The target is a DUF2922 domain-containing protein from Phascolarctobacterium.

Target sequence: MNVEKNLELYFKNEKGKTVTLVVKEPADGLELATVANAQKEIVAANVFTTSGGDLKEAAGASYVTKDVEPLA

Starting antibody Fv, with heavy and light chains each numbered sequentially: VH: QVQLQQPGAELVRPGASVKLSCKASGYTDTFAYINWFKQRPDQGLEWIGRINPFSGDTHYNQKFKDKAILTVDRSSSTAYMQLSSLTSEDSAVYYCTRDPIELTPENDNEYWGQGTSVTVSS VL: DVVMTQTPLSLPVSLGDQASISCRSSQTLDDDDGDTELHWYLQKPGQSPKLLIYKVSNRASGVPDRFSGSGSGTDFTLKISRVEAEDLGVYFCSQDDYDSVTFGGGTKLEIK

Co-folded model of the target and the binder:
């Protein structure tokens, strides 16, 4: 019973490389426009720096579910 | 599988505008960039620009920023390029492409439409 | 903009020959992350371009192993170890630095 549900937010940095921010325990059923607007606000806030520069563009998002079944 | 459908030909008059379509078929794949290219027989391939269908954000080759407008209609899975103020220099084949999908490891190819031949004549 | 220069412009060959096509960029394409966005395409007559090699040396799906890419910095090479009739057409190199995509002028591979 180890199901992990995350919202992965994809961005392009100044060199065009994809950077992923992970939101744990996201709300279910978020609309695409809501997520895209939040990502644009994160870009505008300019609070993240990566090896390829600051975040420049919202590039996509996915719900990601990981089901971990321990062998022991 | 992803397929990109483009109309085969467009015949337009000088000074007019044309809106070229690029309809994607495929599922769950809403944010790979759609690129547009121009090819004339004697001038090779030129990149016009790209659009992110997730955000609607566009990147233009500066040569084309006053010529082309890229849009997307996600409800129909169709990307569009509008070319304005057409002249004979705009007569070319125009391709749309879709970048490889990084989230599916078995899909490492980019996809090309068959191209739309635009002829500008009086 | 990054200018891509291909040589030769025309490459006549006999079937079974080795072919080599050069692509030179006006500035280094290497980045600190090890991603070099240098790609090779083949356009056969009447068809759209098709990706052959991505990121210098990686063959796209379905591309035979007689095609190989190599190079770094500003100098890149596509090799075909034994040319077959299906390999004839125009080859382009390209670079993608996120802000722009530019292509070489093309190399026509043709029968002597």
């Amino acid at each position: 019973m180890n199901v992990e549900k995350n919202l992965e937010l994809y961005f392009k940095n100044e060199k065009g490389k994809t950077v992923t921010l992970v939101v744990k325990e996201p709300a279910d059923g978020l609309e695409l426009a809501t997520v895209a607007n939040a990502q644009k606000e994160i870009v505008a806030a300019n609070v993240f720096t990566t090896s390829g520069g600051d975040l420049k563009e919202a590039a996509g998002a996915s719900y990601v579910t990981k089901d971990v079944e321990p062998l022991a | 599988q992803v397929q990109l459908q483009q109309p085969g030909a467009e015949l337009v008059r000088p000074g007019a505008s044309v809106k070229l379509s690029c309809k994607a078929s495929g599922y769950t794949d809403t944010f790979a960039y759609i690129n547009w290219f121009k090819q004339r027989p004697d001038q090779g391939l030129e990149w016009i620009g790209r659009i992110n269908p997730f955000s609607g954000d566009t990147h233009y080759n500066q040569k084309f920023k006053d010529k082309a407008i890229l849009t997307v209609d996600r409800s129909s899975s169709t990307a569009y390029m509008q070319l304005s103020s057409l002249t004979s220099e705009d007569s070319a084949v125009y391709y749309c492409t879709r970048d490889p999908i990084e989230l599916t490891p078995e899909n490492d190819n980019e996809y090309w439409g068959q191209g739309t031949s635009v002829t500008v004549s009086s | 903009d990054v200018v891509m220069t291909q040589t030769p412009l025309s490459l006549p060959v006999s079937l079974g020959d080795q072919a080599s096509i050069s692509c030179r960029s006006s500035q280094t394409l290497d980045d600190d992350d090890g991603d070099t966005e240098l790609h090779w395409y083949l356009q056969k007559p009447g068809q759209s371009p098709k990706l052959l090699i991505y990121k210098v040396s990686n063959r796209a799906s379905g591309v035979p192993d007689r095609f190989s890419g190599s190079g770094s910095g500003t100098d890149f090479t596509l090799k075909i170890s034994r040319v077959e009739a299906e390999d004839l057409g125009v080859y382009f190199c390209s670079q993608d630095d996120y802000d722009s995509v530019t292509f070489g002028g093309g190399t026509k591979l043709e029968i002597k």

Every structure here is a computed model, and every binding outcome is a prediction drawn from it, not a measurement.

Introducing heavy Y33P into the starting design, our first parent, lowers its predicted affinity for the target. Heavy Tyr33, in CDR-H1, hydrogen-bonds to target Glu57. Proline has no donor for that bond and also constrains the backbone, so either effect could be responsible. The mutant cannot be placed reliably on the target, which leaves its contacts unknown. The parent stays.

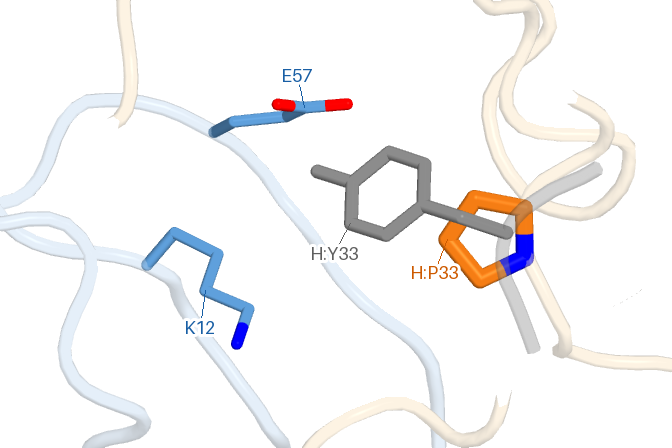
Heavy Y33P, with the old side chain in gray, the new one in orange, and target Lys12 and Glu57 in blue. In every panel, a dashed line is a polar contact in that particular model; only those that persist from model to model count as bonds in the text.

What light D35T does to predicted binding is leave it about as it is. In CDR-L1, light Asp35 rests against target Lys17 and forms a salt bridge with it. Threonine gives up the charge but still hydrogen-bonds to that lysine, so a neutral polar partner appears to be enough. With nothing gained, the parent keeps its aspartate.

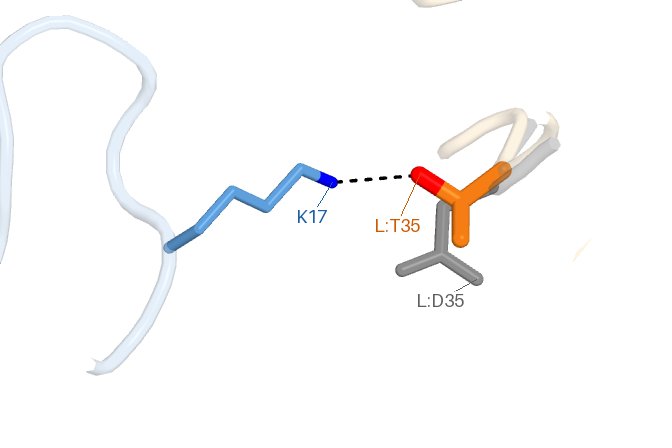
Light D35T beside target Lys17.

For heavy L103P, the computed call is better. Heavy Leu103, in CDR-H3, lies against target Tyr10, whereas proline makes no lasting contact. Elsewhere, heavy Tyr33 and Asn52 now press against target Glu57, and heavy Asn52 hydrogen-bonds to it. Meanwhile heavy Phe31, Phe54 and Arg74 lose their packing with target Tyr10, Ala61 and Leu32, respectively. Proline may help indirectly, holding its loop in a shape that lets other residues close around the glutamate. This mutant becomes the parent.

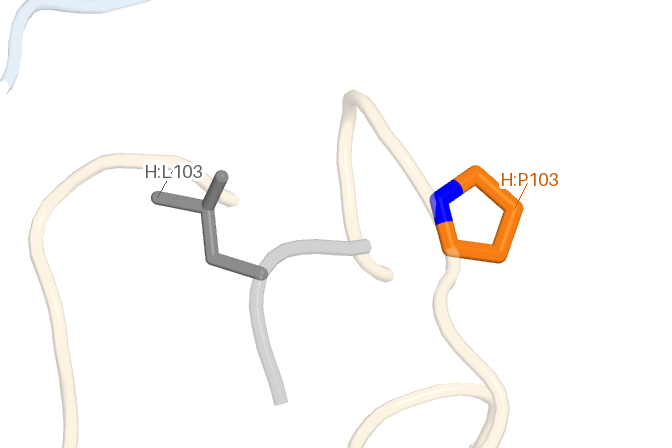
Heavy L103P, with the old binder laid onto the new pose and no target residue near enough to draw.

Under heavy D57F, the interface is predicted to become stronger. Heavy Asp57, in CDR-H2, puts its negative charge next to that of target Glu57. Phenylalanine keeps contact with the glutamate and also reaches target Lys56. The likely benefit is twofold: the repulsion disappears, and a broad ring can lie along the carbon stems of both side chains. Remember that even charged residues offer some nonpolar surface. The mutation is carried forward.

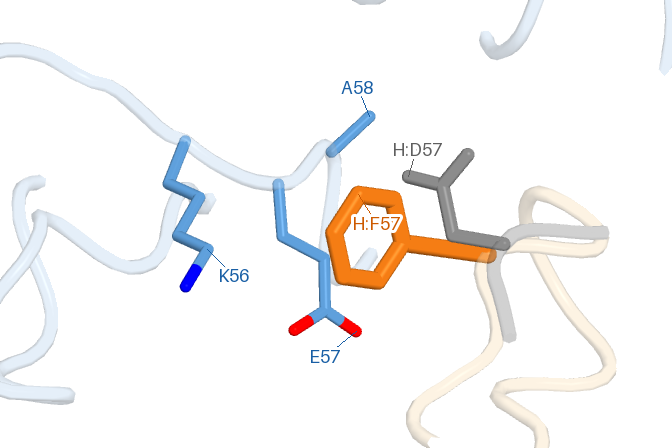
Heavy D57F with target Lys56, Glu57 and Ala58.

The predicted binding call for light E37D is essentially no change. Neither light Glu37 nor the shorter aspartate makes a steady target contact from this CDR-L1 position, which probably explains the tolerance. Nearby light Asp33 picks up packing against target Lys17 without a clear benefit, and the mutation is not kept.

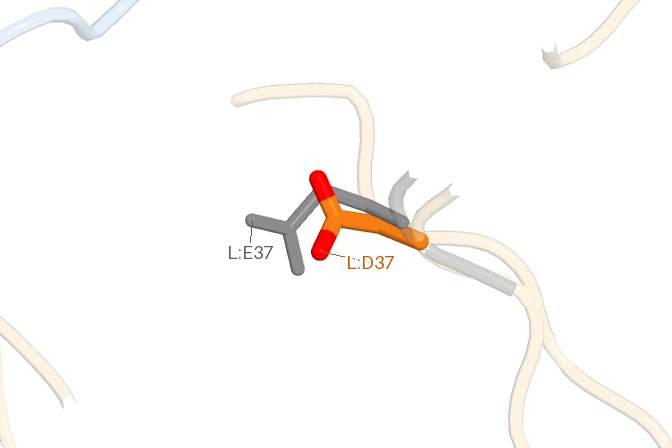
Light E37D, with no target residue close enough to show.

Introducing light D35E keeps the modeled affinity about the same. The parent's light Asp35 forms a salt bridge with target Lys17, while the longer glutamate only grazes it. Preserving a charge, then, does not guarantee preserving its contact. Together with the threonine mutant, this suggests that this particular bridge contributes little. The parent is unchanged.

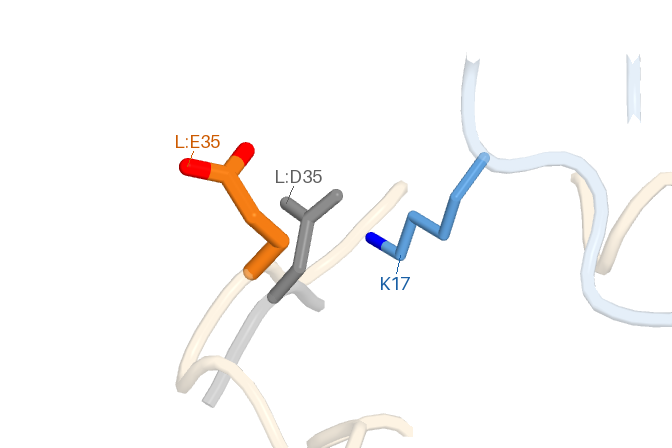
Light D35E next to target Lys17.

What heavy D29F and heavy G56D together do to predicted binding is strengthen it. Neither position, 29 in CDR-H1 or 56 in CDR-H2, holds a steady contact before or after. Heavy Thr30 settles against target Leu32, while heavy Phe31 loses its packing with target Tyr10, Gly60 and Ala61. These shifts do not readily explain the gain, and neither mutation can be credited alone. Both pass into the new parent.

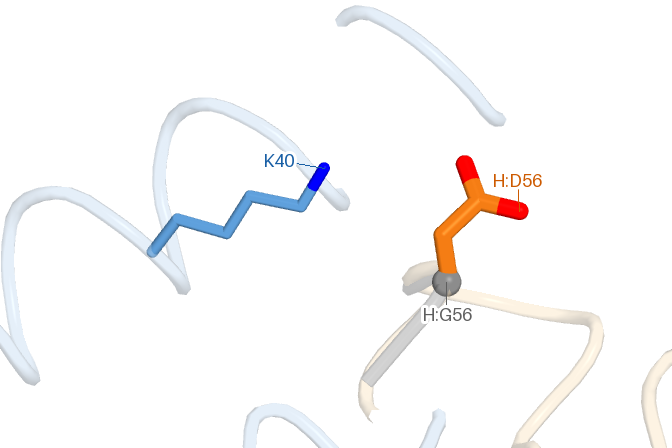
Heavy G56D near target Lys40.

For heavy Y33V with heavy D56V, the computed call is worse. Heavy Tyr33 both hydrogen-bonds to and leans on target Glu57, and the short, nonpolar valine does neither. Heavy position 56 has no steady contact in either form. New packing by heavy Phe31, Asn52 and Arg74 does not make up the difference. Losing the tyrosine is the likelier cause, given the earlier proline mutant, although the second mutation may contribute. Both are dropped.

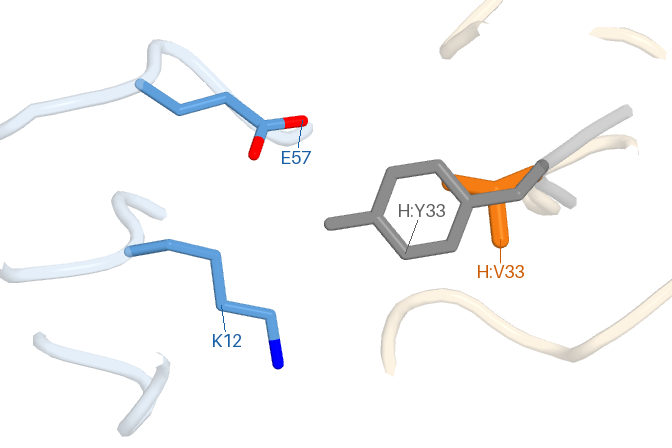
Heavy Y33V with target Lys12 and Glu57.

Under light Y98P, the interface is expected to become weaker. Light Tyr98, in CDR-L3, spreads over target Lys12, Glu14, Lys15 and Gly16 and hydrogen-bonds to target Glu57, linking two stretches of the target chain. Proline retains only the contacts with target Lys15 and Gly16. Heavy Asn52 and His59 gain hydrogen bonds, but these apparently cannot replace the tyrosine's reach and polar tip. The parent stands.

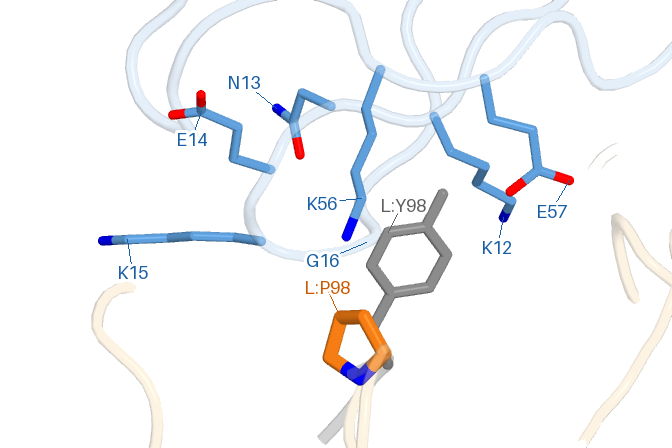
Light Y98P with target Lys12 through Gly16, Lys56 and Glu57.

The predicted binding call for heavy F54L with light D33Q is a large loss. Heavy Phe54, in CDR-H2, sits between a target helix (Leu32, Ala36, Gln39) and a target strand (Ala58 through Ala61). Leucine reaches only target Leu32, Ala36 and Ala58. Neighboring heavy Ser55 also loses its hydrogen bonds to target Lys40 and Ala58. In CDR-L1, light Gln33 rests against target Lys17, which the aspartate only brushed. Poorer filling of the phenylalanine's site is the plausible cause, though the pairing prevents proof. Neither mutation is kept.

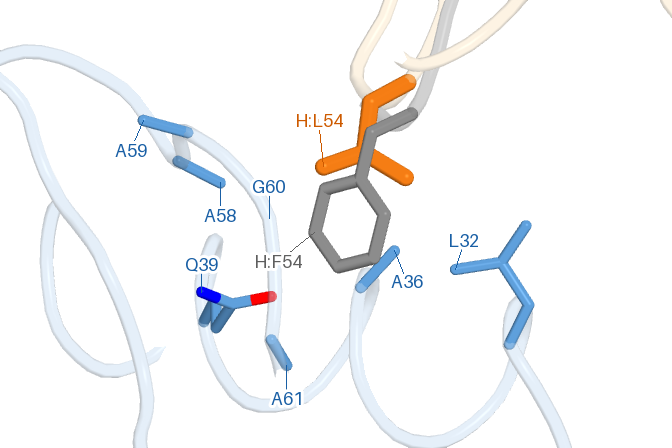
Heavy F54L among target Leu32, Ala36, Gln39 and Ala58 through Ala61.

Introducing heavy I101L leaves the predicted affinity roughly where it was. Heavy Ile101, in CDR-H3, hydrogen-bonds through its backbone to target Lys12, whereas leucine only skims target Lys12 and Ala59. The two side chains are alike in size and character, but the contacts do not explain why losing the bond costs so little. Isoleucine stays.

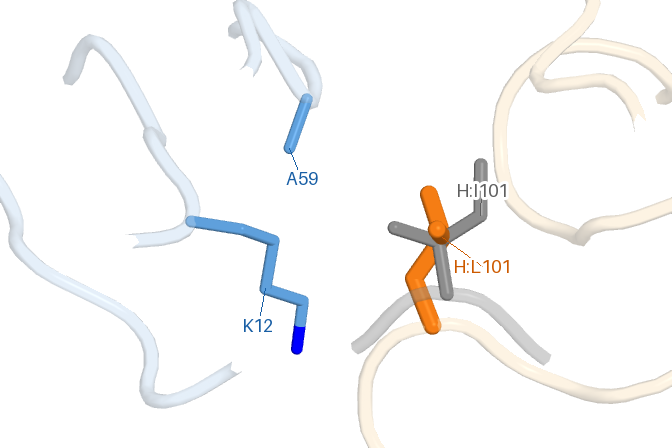
Heavy I101L with target Lys12 and Ala59.

What heavy F57D does to modeled binding is weaken it greatly. This reversion gives up the ring's packing against target Lys56 and returns a negative charge to the side of target Glu57. It supports the earlier reading of this position, now in a different background. The parent also carries heavy Asp56 next door, so crowded negative charge might add to the penalty. Phenylalanine is retained.

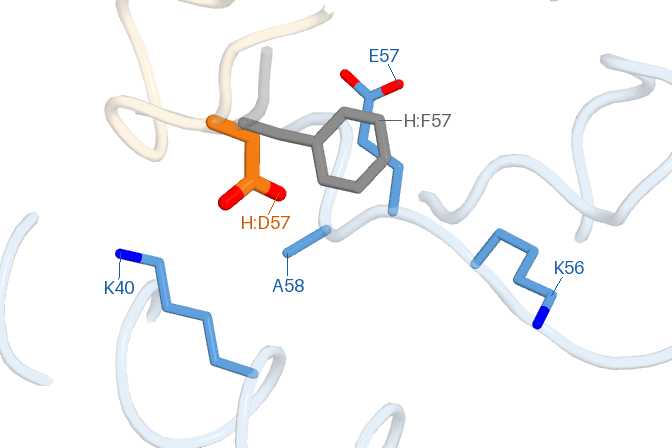
Heavy F57D with target Lys40, Lys56, Glu57 and Ala58.

For heavy F31Y with light Y98K, the computed call is far worse. Heavy position 31, in CDR-H1, has only glancing contact with either ring. Light Lys98, however, loses the tyrosine's broad packing and its hydrogen bond to target Glu57, and merely brushes target Lys15. A positive charge may also be unwelcome among the target's lysines. That points toward the light mutation, without excluding a cost from the heavy one. The parent takes neither.

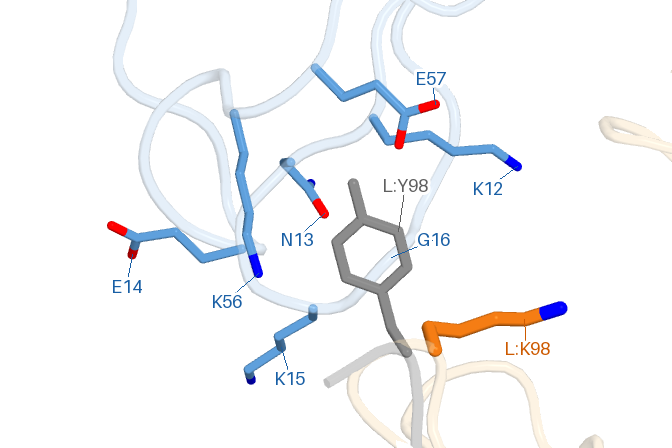
Light Y98K beside target Lys12 through Gly16, Lys56 and Glu57.

Under heavy E102D, the interface is predicted to become neither clearly stronger nor weaker. Heavy Glu102, in CDR-H3, forms a salt bridge with target Lys12 and both touches and hydrogen-bonds to target Thr18. Aspartate reproduces all of this, so the site seems to accept a carboxylate at either length. A new bridge from light Asp33 to target Lys17 brings no evident advantage, and the glutamate remains.

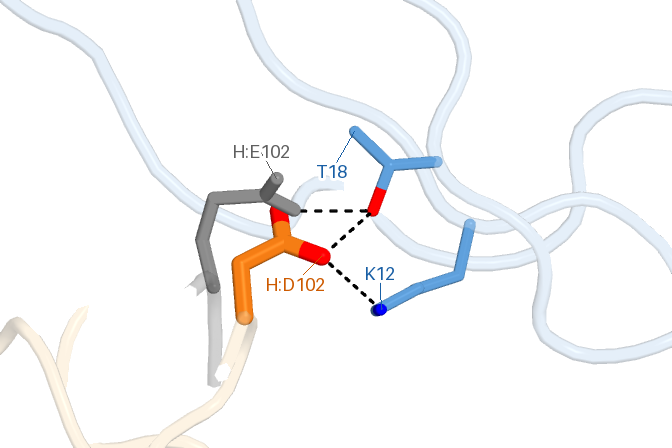
Heavy E102D with target Lys12 and Thr18.

The predicted binding call for heavy F57I is a large loss. Isoleucine still contacts target Glu57 but no longer reaches target Lys56. Compare this with aspartate at the same position: isoleucine has no charge to clash, yet it too falls far behind phenylalanine. Removing repulsion therefore seems insufficient, and the ring's size and flat shape probably matter. The parent holds.

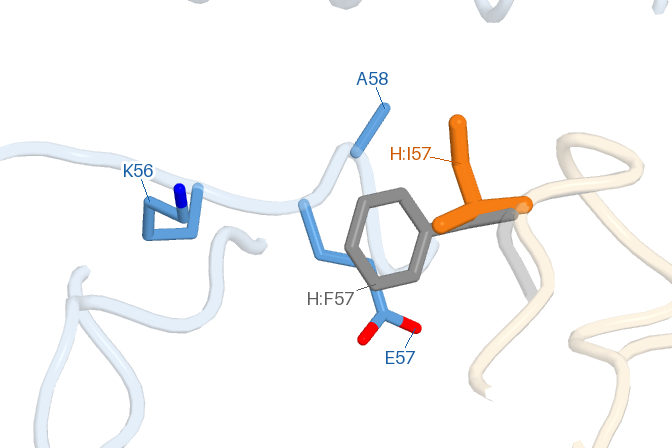
Heavy F57I beside target Lys56, Glu57 and Ala58.

Introducing light D33Y and light Y98S lowers the predicted affinity. Light Tyr33 lies against target Lys17, where aspartate made only faint contact. The small light Ser98 just grazes target Glu14, Lys15 and Gly16 and makes no bond to target Glu57, and light Asp99 loses its salt bridge to target Lys56. A hydroxyl seems of little use without the ring that positions it, although these mutations are not tested separately. Both are discarded.

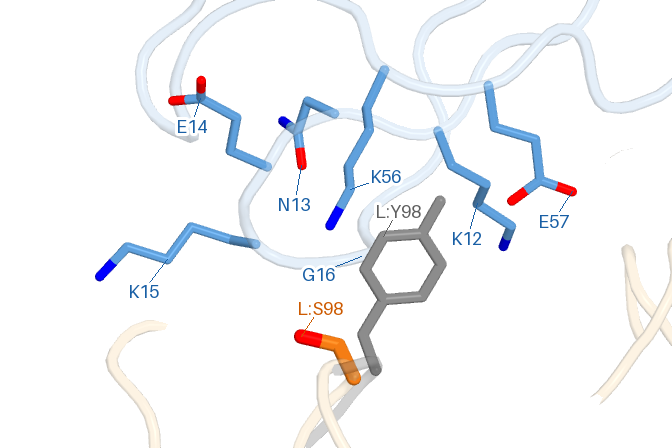
Light Y98S with target Lys12 through Gly16, Lys56 and Glu57.

The best design overall carries heavy D29F, G56D, D57F and L103P, with the light chain unchanged. It is predicted to bind far better than the starting design, and its interface is modeled with confidence.

Final sequence: VH: QVQLQQPGAELVRPGASVKLSCKASGYTFTFAYINWFKQRPDQGLEWIGRINPFSDFTHYNQKFKDKAILTVDRSSSTAYMQLSSLTSEDSAVYYCTRDPIEPTPENDNEYWGQGTSVTVSS VL: DVVMTQTPLSLPVSLGDQASISCRSSQTLDDDDGDTELHWYLQKPGQSPKLLIYKVSNRASGVPDRFSGSGSGTDFTLKISRVEAEDLGVYFCSQDDYDSVTFGGGTKLEIK

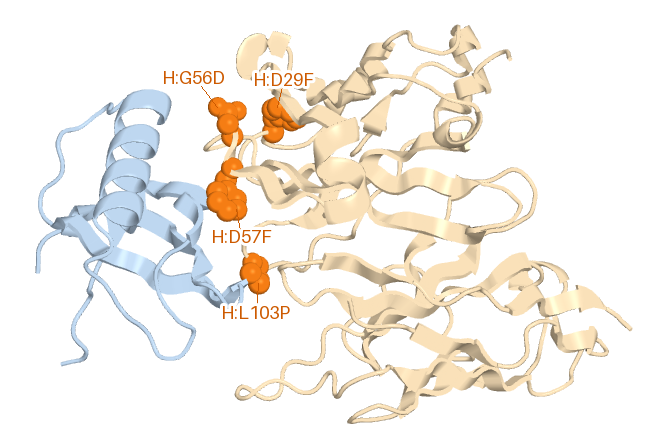
The whole final complex, with the target in pale blue, the binder in pale orange, and side chains that differ from the start as orange spheres.

Against this target, the predictions favor an interface built on aromatic side chains. The clearest cases are phenylalanine at heavy 57, lying across target Lys56 and Glu57, and tyrosine at light 98, covering the target's loop around Lys15 while bonding to target Glu57. Tyrosine at heavy 33 engages the same glutamate. Phenylalanine at heavy 54 fills the space between target helix and strand, though its evidence comes from a double mutant. Proline at heavy 103 and the pairing of heavy Phe29 with Asp56 are also favored, despite making no steady contact.

Around this core, polar heavy Asn52 and Ser55 supply hydrogen bonds, and acidic side chains meet the target's lysines: heavy 102 pairs with target Lys12, light 31 and 35 with target Lys17, and light 99 with target Lys56. There is latitude here, since heavy 102 accepts either acid and light 35 even accepts threonine. The predictions argue against putting a negative charge at heavy 57, and against replacing the rings at heavy 33, 54 and 57 or light 98 with smaller or nonaromatic side chains, even hydrophobic ones.